The target was the signal recognition particle 19 kDa protein from a Candidatus Bathyarchaeota archaeon.

Target sequence: MLRVISLRGRGKIRIWPAYFNIQYSREEGRRVPRSIAVRDPKIDELEKAALELGLKPILKPGAAYSKHPWKKTGVLLVDKKGSKKETIKMIAEELK

Starting nanobody, numbered sequentially along the chain: DVQLVESGGGLVQPGGSLRLSCAASGFTFSSLSMGWFRQAPGKEREFIGAITGSGRFTYYAISERGRFTISRDNSKNTLYLQMNSLRPEDTAVYYCAAVDVGEYIIYYPEYYDYWGQGTLVTVSS

Predicted starting complex, target first:
């Protein structure tokens, strides 16, 4: 895991667009309630949300979530504020 | 071990164009995520844009979109910055930077491990 270790060993976490997609079931990768999910969020929208929250995002474009290997959505690496679950919730609320 | 050397700076008139080069040695070049930064006298180092190791993805600071183009030639181990429509406020020392993580877009200077010594661009009539 060469890519994240050279970035100072801060607790960076992976944030996938699928986590926030209202169109997905939890088995398909959604990690927030539908009440705070959004339709088909794009990686650039996640990046903007993470920037507004001060999470210092790093973008890996072209990455695919393992449950959807055909979708090259990209992934963000962000600082953790609290738990990963709390960080995901903060991002979801900023996306709305 | 790793060396980055910028070149192509100089004096240019407003409205002019300039292409900067950043030659890399001591690495597998295609594994380097790279960026361009600049620093005007008395100011903090400013992010210009970044490019993935493959060159497939680029990202630009909003203020620079449309005037500056980042590209790379992995067969020549060289990163480029094409600057058009230059203005006096573009006067700065320009730096290339690299980190061996391959396919990331990195906005923050503290995440880059390797830096060139810089090349001065002066835009003046």
């Amino acid at each position: 895991m060469l890519r994240v270790i050279s970035l100072r060993g801060r607790g960076k976490i992976r944030i996938w667009p699928a986590y926030f997609n209202i169109q997905y079931s939890r088995e398909e990768g959604r990690r927030v309630p539908r009440s705070i999910a959004v339709r088909d969020p794009k990686i650039d929208e996640l990046e903007k949300a993470a920037l507004e929250l001060g999470l210092k995002p790093i973008l890996k474009p072209g990455a695919a979530y393992s449950k959807h290997p055909w979708k090259k959505t990209g992934v963000l690496l962000v600082d953790k504020k609290g738990s990963k679950k709390e960080t995901i919730k903060m991002i979801a609320e900023e996306l709305k | 071990d790793v060396q980055l050397v910028e070149s192509g700076g100089g004096l240019v008139q407003p409205g002019g164009s300039l292409r900067l080069s950043c030659a890399a040695s001591g690495f597998t070049f295609s594994s380097l995520s790279m960026g361009w930064f600049r620093q005007a006298p008395g100011k903090e180092r400013e992010f210009i844009g970044a490019i993935t190791g493959s060159g497939r993805f680029t990202y630009y600071a909003i203020s620079e979109r449309g005037r500056f183009t980042i590209s790379r030639d992995n067969s020549k181990n060289t990163l480029y910055l094409q600057m058009n429509s230059l203005r006096p406020e573009d006067t700065a020392v320009y730096y290339c930077a690299a980190v061996d993580v391959g396919e990331y877009i990195i906005y923050y200077p503290e995440y880059y491990d390797y830096w060139g010594q810089g090349t001065l661009v002066t835009v003046s009539s």

Nothing was assayed, and all structures and effects on binding were computed predictions.

Carrying Y111D, the binder was predicted to be essentially unchanged in binding relative to the starting design, which remained the reference. Y111, in CDR3, had packed against target L7, K12 and I58 and hydrogen-bonded to K12. The aspartate left L7 but kept I58, formed a salt bridge with K12 and made a backbone hydrogen bond to target R10. These polar contacts may have offset the loss of the ring.

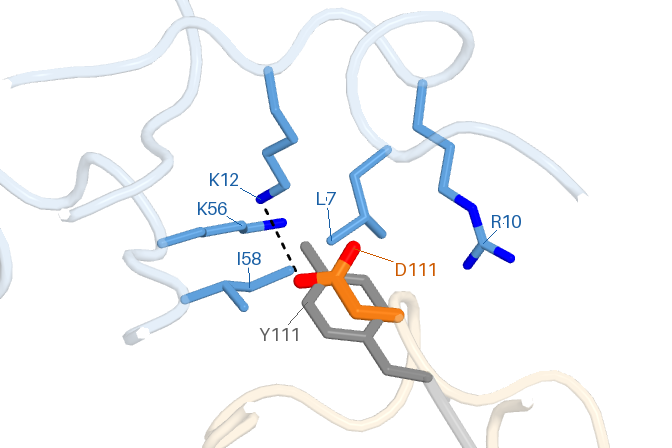
Y111D near target L7, R10, K12 and I58, with the old side chain in gray, the new one in orange and target residues in blue. Throughout, dashed lines are the polar contacts of just the one model drawn; the discussion ignores those that don't recur across predictions.

With Y104R+I105F, the binder was expected to bind far less tightly. In the reference CDR3, Y104 lay against target I58, K60 and L77, while I105 touched target L59 and P61 and shared a backbone-to-backbone hydrogen bond with L59. The variant could not be placed reliably on the target, and the loss could not be assigned to either replacement alone.

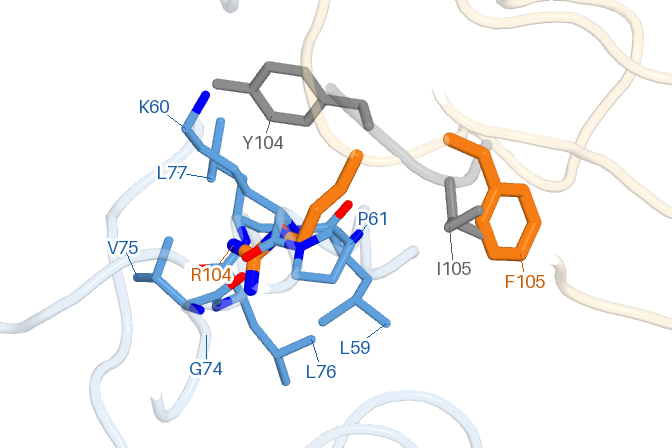
Y104R+I105F laid onto the reference pose, beside target L59, K60, P61 and L77.

Checked in silico, F57I looked like a downgrade. The phenylalanine, in CDR2, had rested on target loop residues P61 and G62, whereas the isoleucine variant had no dependable binding pose. A flat aromatic ring probably suited the shallow surface of proline and glycine better than a branched side chain did.

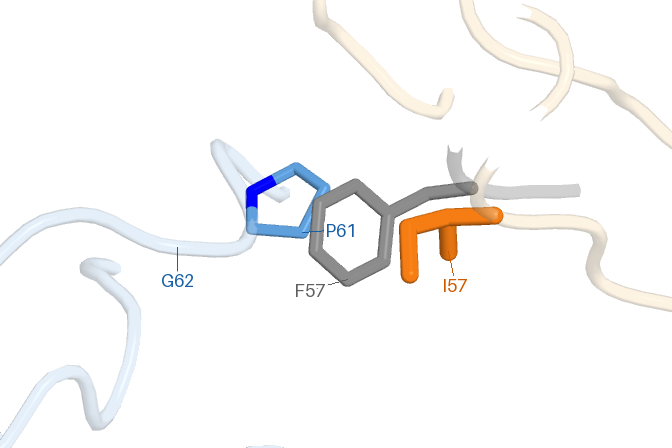
F57I beside target P61 and G62.

Y104T left predicted binding about level with the reference and was not kept. The smaller threonine no longer reached target L77, but it still packed against I58 and K60 and added a hydrogen bond to K60. An aromatic ring thus appeared dispensable at this position.

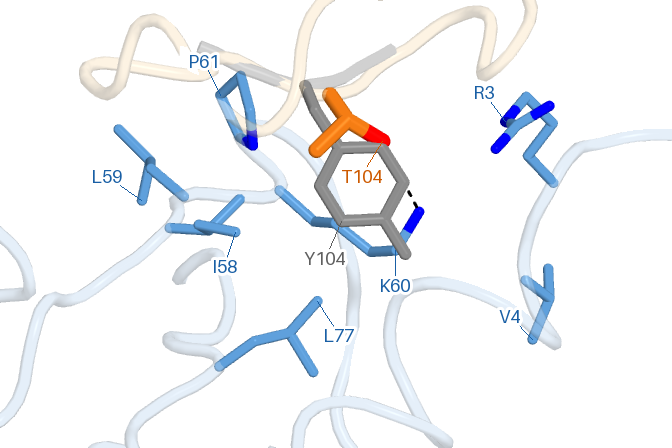
Y104T with target I58, K60, L77 and their neighbours.

Against the reference, the D100V+Y107F variant won on predicted affinity, and both CDR3 replacements were carried forward. D100 had made no persistent contact, and V100 only grazed target R3. F107 retained the tyrosine's packing against target E47 and P57 while giving up its hydrogen bond to E47. The contacts offered no clear reason for the gain, and this variant did not separate the effects of the two replacements.

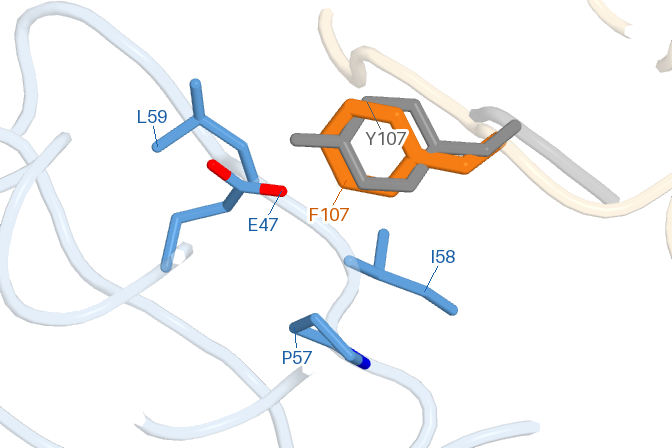
Y107F beside target E47, P57, I58 and L59.

Once Y104I was made, the modelled binder gripped the target about as tightly as the new reference did, and Y104 was retained. Isoleucine held on to target I58 and K60 but not L77, and binder Y111 picked up a contact with target R10. As with threonine, covering this stretch of the target strand seemed sufficient.

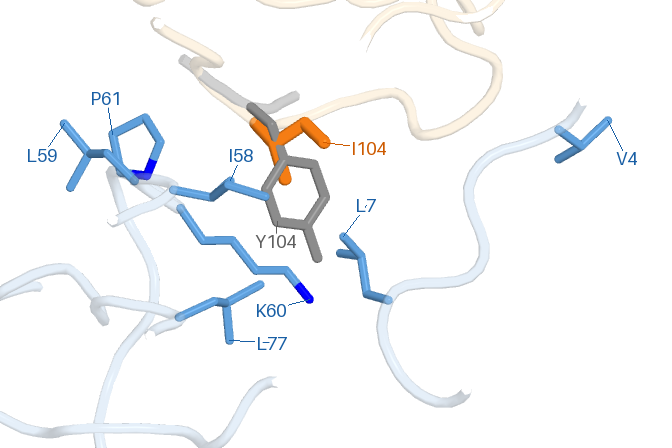
Y104I among target residues including I58, K60 and L77.

Carrying Y108Q, the binder was greatly improved in predicted binding and became the reference. Y108, in CDR3, had lain against target L51, K56 and P57. Glutamine gave up L51, stayed against K56 and P57, and hydrogen-bonded to the P57 backbone. The pose also shifted: binder Y59 met target D44 and L59, binder V101 met target L7, and binder T52 left target P61. The gain may have come from the new hydrogen bond, from a better seating allowed by the slimmer side chain, or from both.

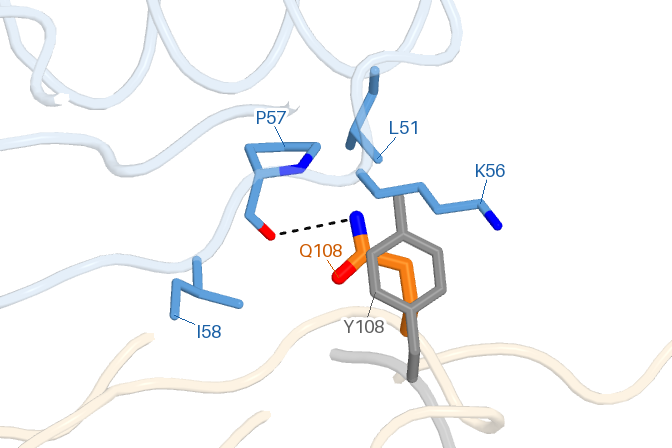
Y108Q beside target L51, K56, P57 and I58.

With F107Y, the binder was expected to bind less tightly. Both rings packed against target E47, P57, I58 and L59, and the restored hydroxyl did not regain its hydrogen bond to E47. Elsewhere, binder T52 returned to target P61 and binder Y104 hydrogen-bonded to target R8, while binder Y59 lost target L59. A hydroxyl is costly to remove from water, which may explain the preference for phenylalanine. The result also suggested that Y107F had contributed to the gain of D100V+Y107F.

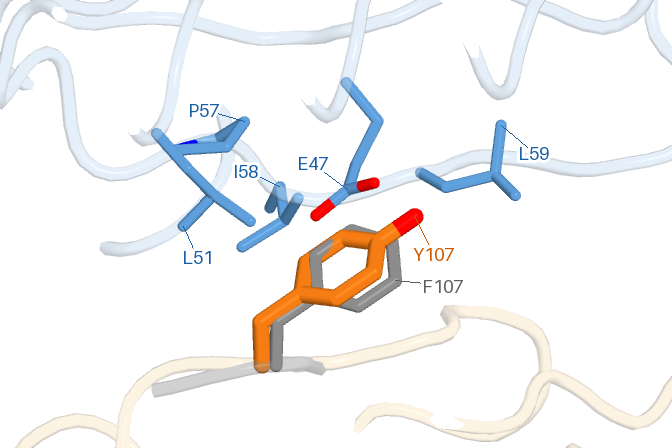
F107Y with target E47, L51, P57, I58 and L59.

In silico, Y111S looked like a large downgrade. The tyrosine had hydrogen-bonded to target K12 and packed against K56 and I58; with serine, no reliable complex emerged. Aspartate had been tolerated here, though in an earlier reference, so loss of the ring alone seemed an incomplete explanation. Serine may have failed because it offered neither broad packing nor a charge to pair with K12.

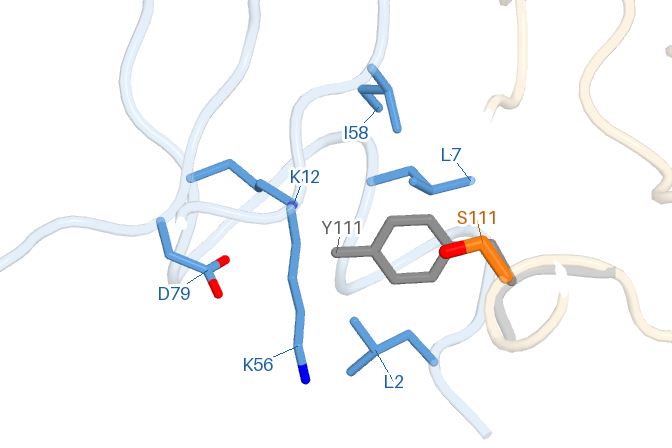
Y111S laid onto the reference pose, near target K12, K56 and I58.

Y59H+Q108Y brought computed binding down relative to the reference. In CDR2, H59 kept the tyrosine's hydrogen bond to target E47 and packed against that residue instead of target D44 and L59. Y108 regained target L51 but lost the hydrogen bond to the P57 backbone. Binder T52 also touched target P61 again, and binder D113 came away from target R3. Reversal of the favorable Y108Q was a plausible cause, although the histidine's share was not isolated.

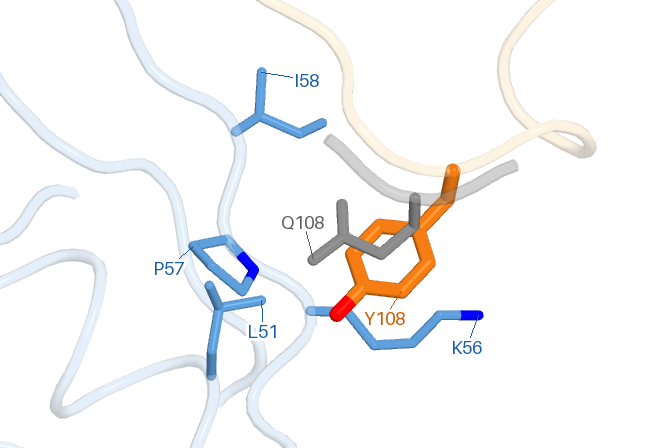
Q108Y beside target L51, K56, P57 and I58.

Against the reference, the Y59K variant roughly tied on predicted affinity and was not kept. Y59 had packed against target D44 and L59 and hydrogen-bonded to E47, whereas lysine formed salt bridges with D44 and E47 on the target helix. Binder Y111 gained packing against target K12, but binder F107 and Q108 lost theirs against target I58 and P57, respectively. The charge pairing may only have balanced the lost packing.

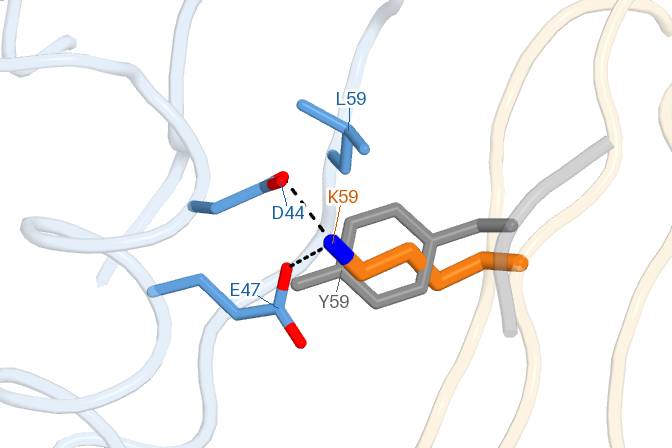
Binder Y59K facing target D44, E47 and L59.

Once F107I was made, the binder was predicted to hold the target more loosely than the reference did. Isoleucine still touched target E47 and L59 but no longer P57 or I58. The neighbouring binder residue Q108 lost both its packing and its hydrogen bond with P57, and binder D113 lost its packing against target R3. The ring apparently spanned the surface between the target helix and strand better, and may have helped to position Q108.

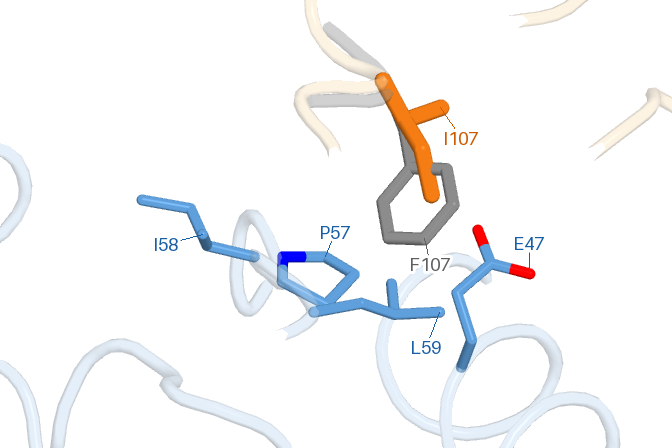
F107I beside target E47, P57, I58 and L59.

Carrying Y59R, the binder was improved in predicted binding and became the reference. Arginine gave up target D44, formed a salt bridge with E47, and packed against both E47 and target L59. Binder T52 and Y111 gained packing against target P61 and K12, respectively, while binder F57 lost target G62 and binder F107 lost target I58 and L59. Unlike lysine or tyrosine, arginine combined charge pairing with contact to the leucine, which probably accounted for its advantage.

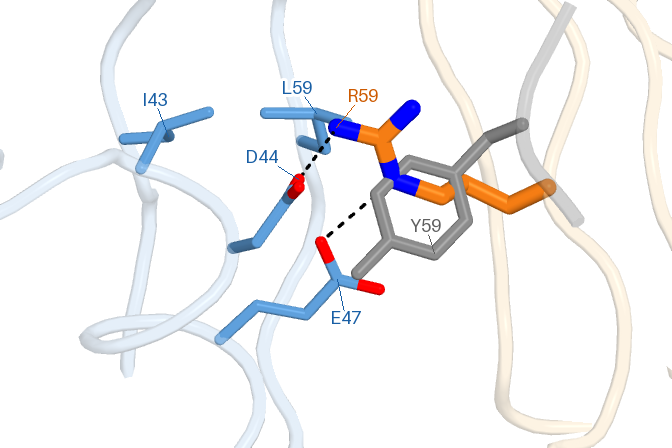
Binder Y59R facing target I43, D44, E47 and L59.

With I105L, the binder was expected to bind far less tightly. Leucine preserved both the main-chain hydrogen bond and the packing with target L59, and even added target P61, so the contacts did not explain the loss. One possibility was that isoleucine, being β-branched, better supported the extended backbone that paired with the target strand.

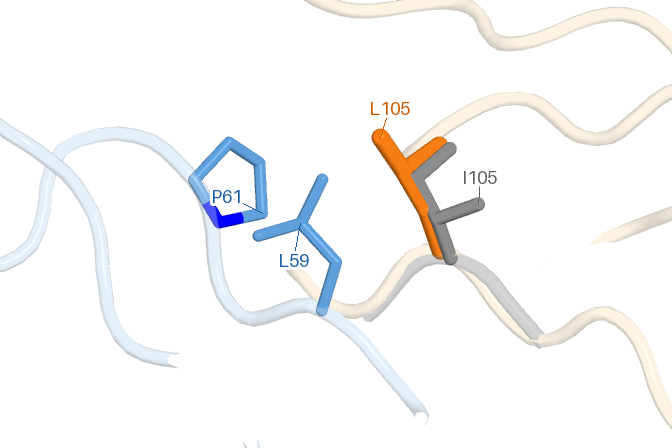
I105L beside target L59 and P61.

Checked computationally, I105E looked like a severe downgrade. Whereas isoleucine had packed against target L59 and bonded to its backbone, the glutamate variant gave no trustworthy pose. Glutamate lacks β-branching and would also have put a charge against a nonpolar surface. Together with the leucine result, this suggested that both shape and hydrophobicity mattered here.

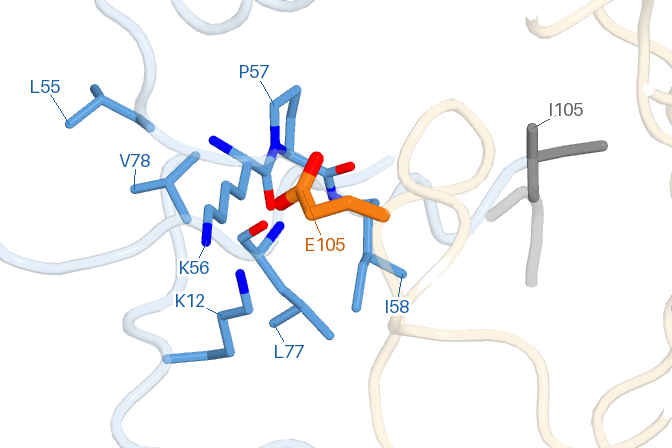
I105E laid onto the reference pose, with target K12, K56, P57, I58 and L77.

F107L sent predicted binding sharply down relative to the reference. Leucine kept the contact with target E47 but lost P57. Binder R59 also came off target L59, and the salt bridge from binder D113 to target R3 disappeared. Both aliphatic replacements at position 107 had thus failed to reach P57, suggesting that hydrophobicity could not stand in for the ring.

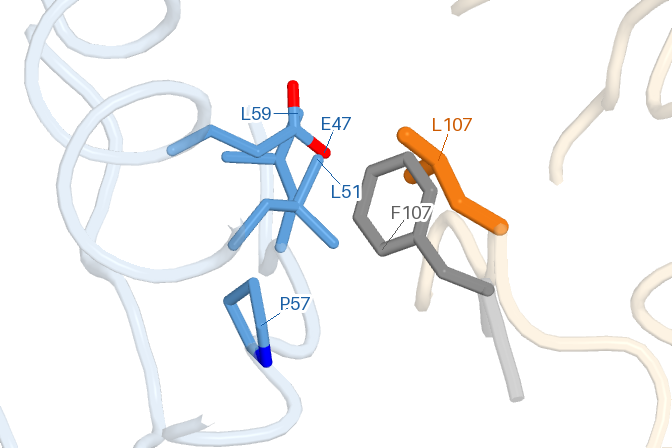
F107L with target E47, L51, P57 and L59.

Against the reference, the D113K variant came out about even on computed affinity and was not kept. D113, late in CDR3, had packed against target R3 and formed a salt bridge with it. Lysine made no lasting contact, while binder F107 gained one with target L51. That the charge could be reversed suggested that this salt bridge contributed little.

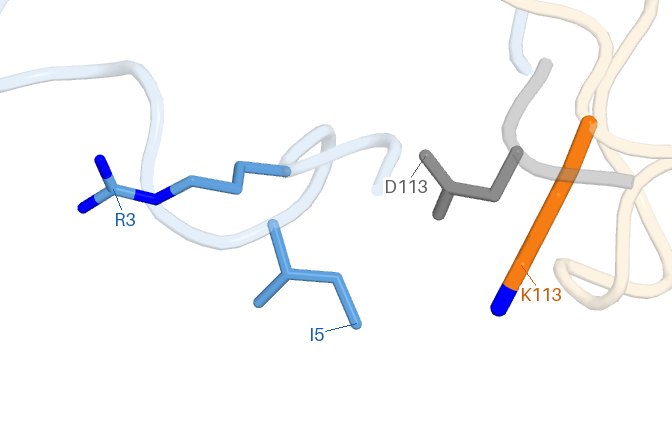
D113K near target R3 and I5.

The best design overall carried Y59R+D100V+Y107F+Y108Q. It was predicted to bind far better than the starting nanobody, and its interface was modelled with confidence.

Final sequence: DVQLVESGGGLVQPGGSLRLSCAASGFTFSSLSMGWFRQAPGKEREFIGAITGSGRFTRYAISERGRFTISRDNSKNTLYLQMNSLRPEDTAVYYCAAVVVGEYIIFQPEYYDYWGQGTLVTVSS

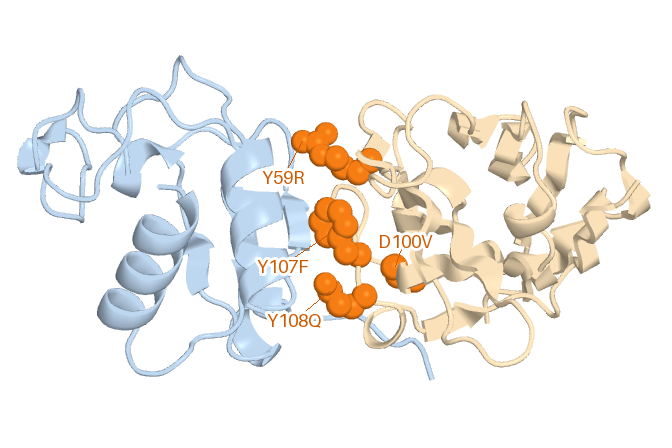
The final complex, with the target in pale blue, the binder in pale orange and the side chains that differ from the start as orange spheres.

Overall, the predictions favored a binder whose CDR3 lay along target K56 to P61 and whose CDR2 reached the acidic helix at target E47. They favored isoleucine at binder position 105, paired through its backbone with target L59, and phenylalanine at 107, against target E47 and P57. Glutamine was preferred to tyrosine at 108, beside target K56, although its hydrogen bond to P57 was not evident in the final model. Position 59 did best with arginine, which supplied both charge and packing. Position 57 preferred a ring over target P61, and position 111 appeared to need a partner for target K12, either tyrosine or, in the starting design, aspartate.

Binder position 104 accepted threonine or isoleucine, and 113 accepted a charge reversal. Other contacts in the final model were not tested by replacement, including the salt bridge from binder E110 to target K56 and the packing of binder V99 and V101 against target I5. The predictions argued most strongly against leucine or glutamate at 105, leucine at 107, serine at 111 and the Y104R+I105F pair. They also disfavored isoleucine at 57 or 107 and a return to tyrosine at 107 or 108.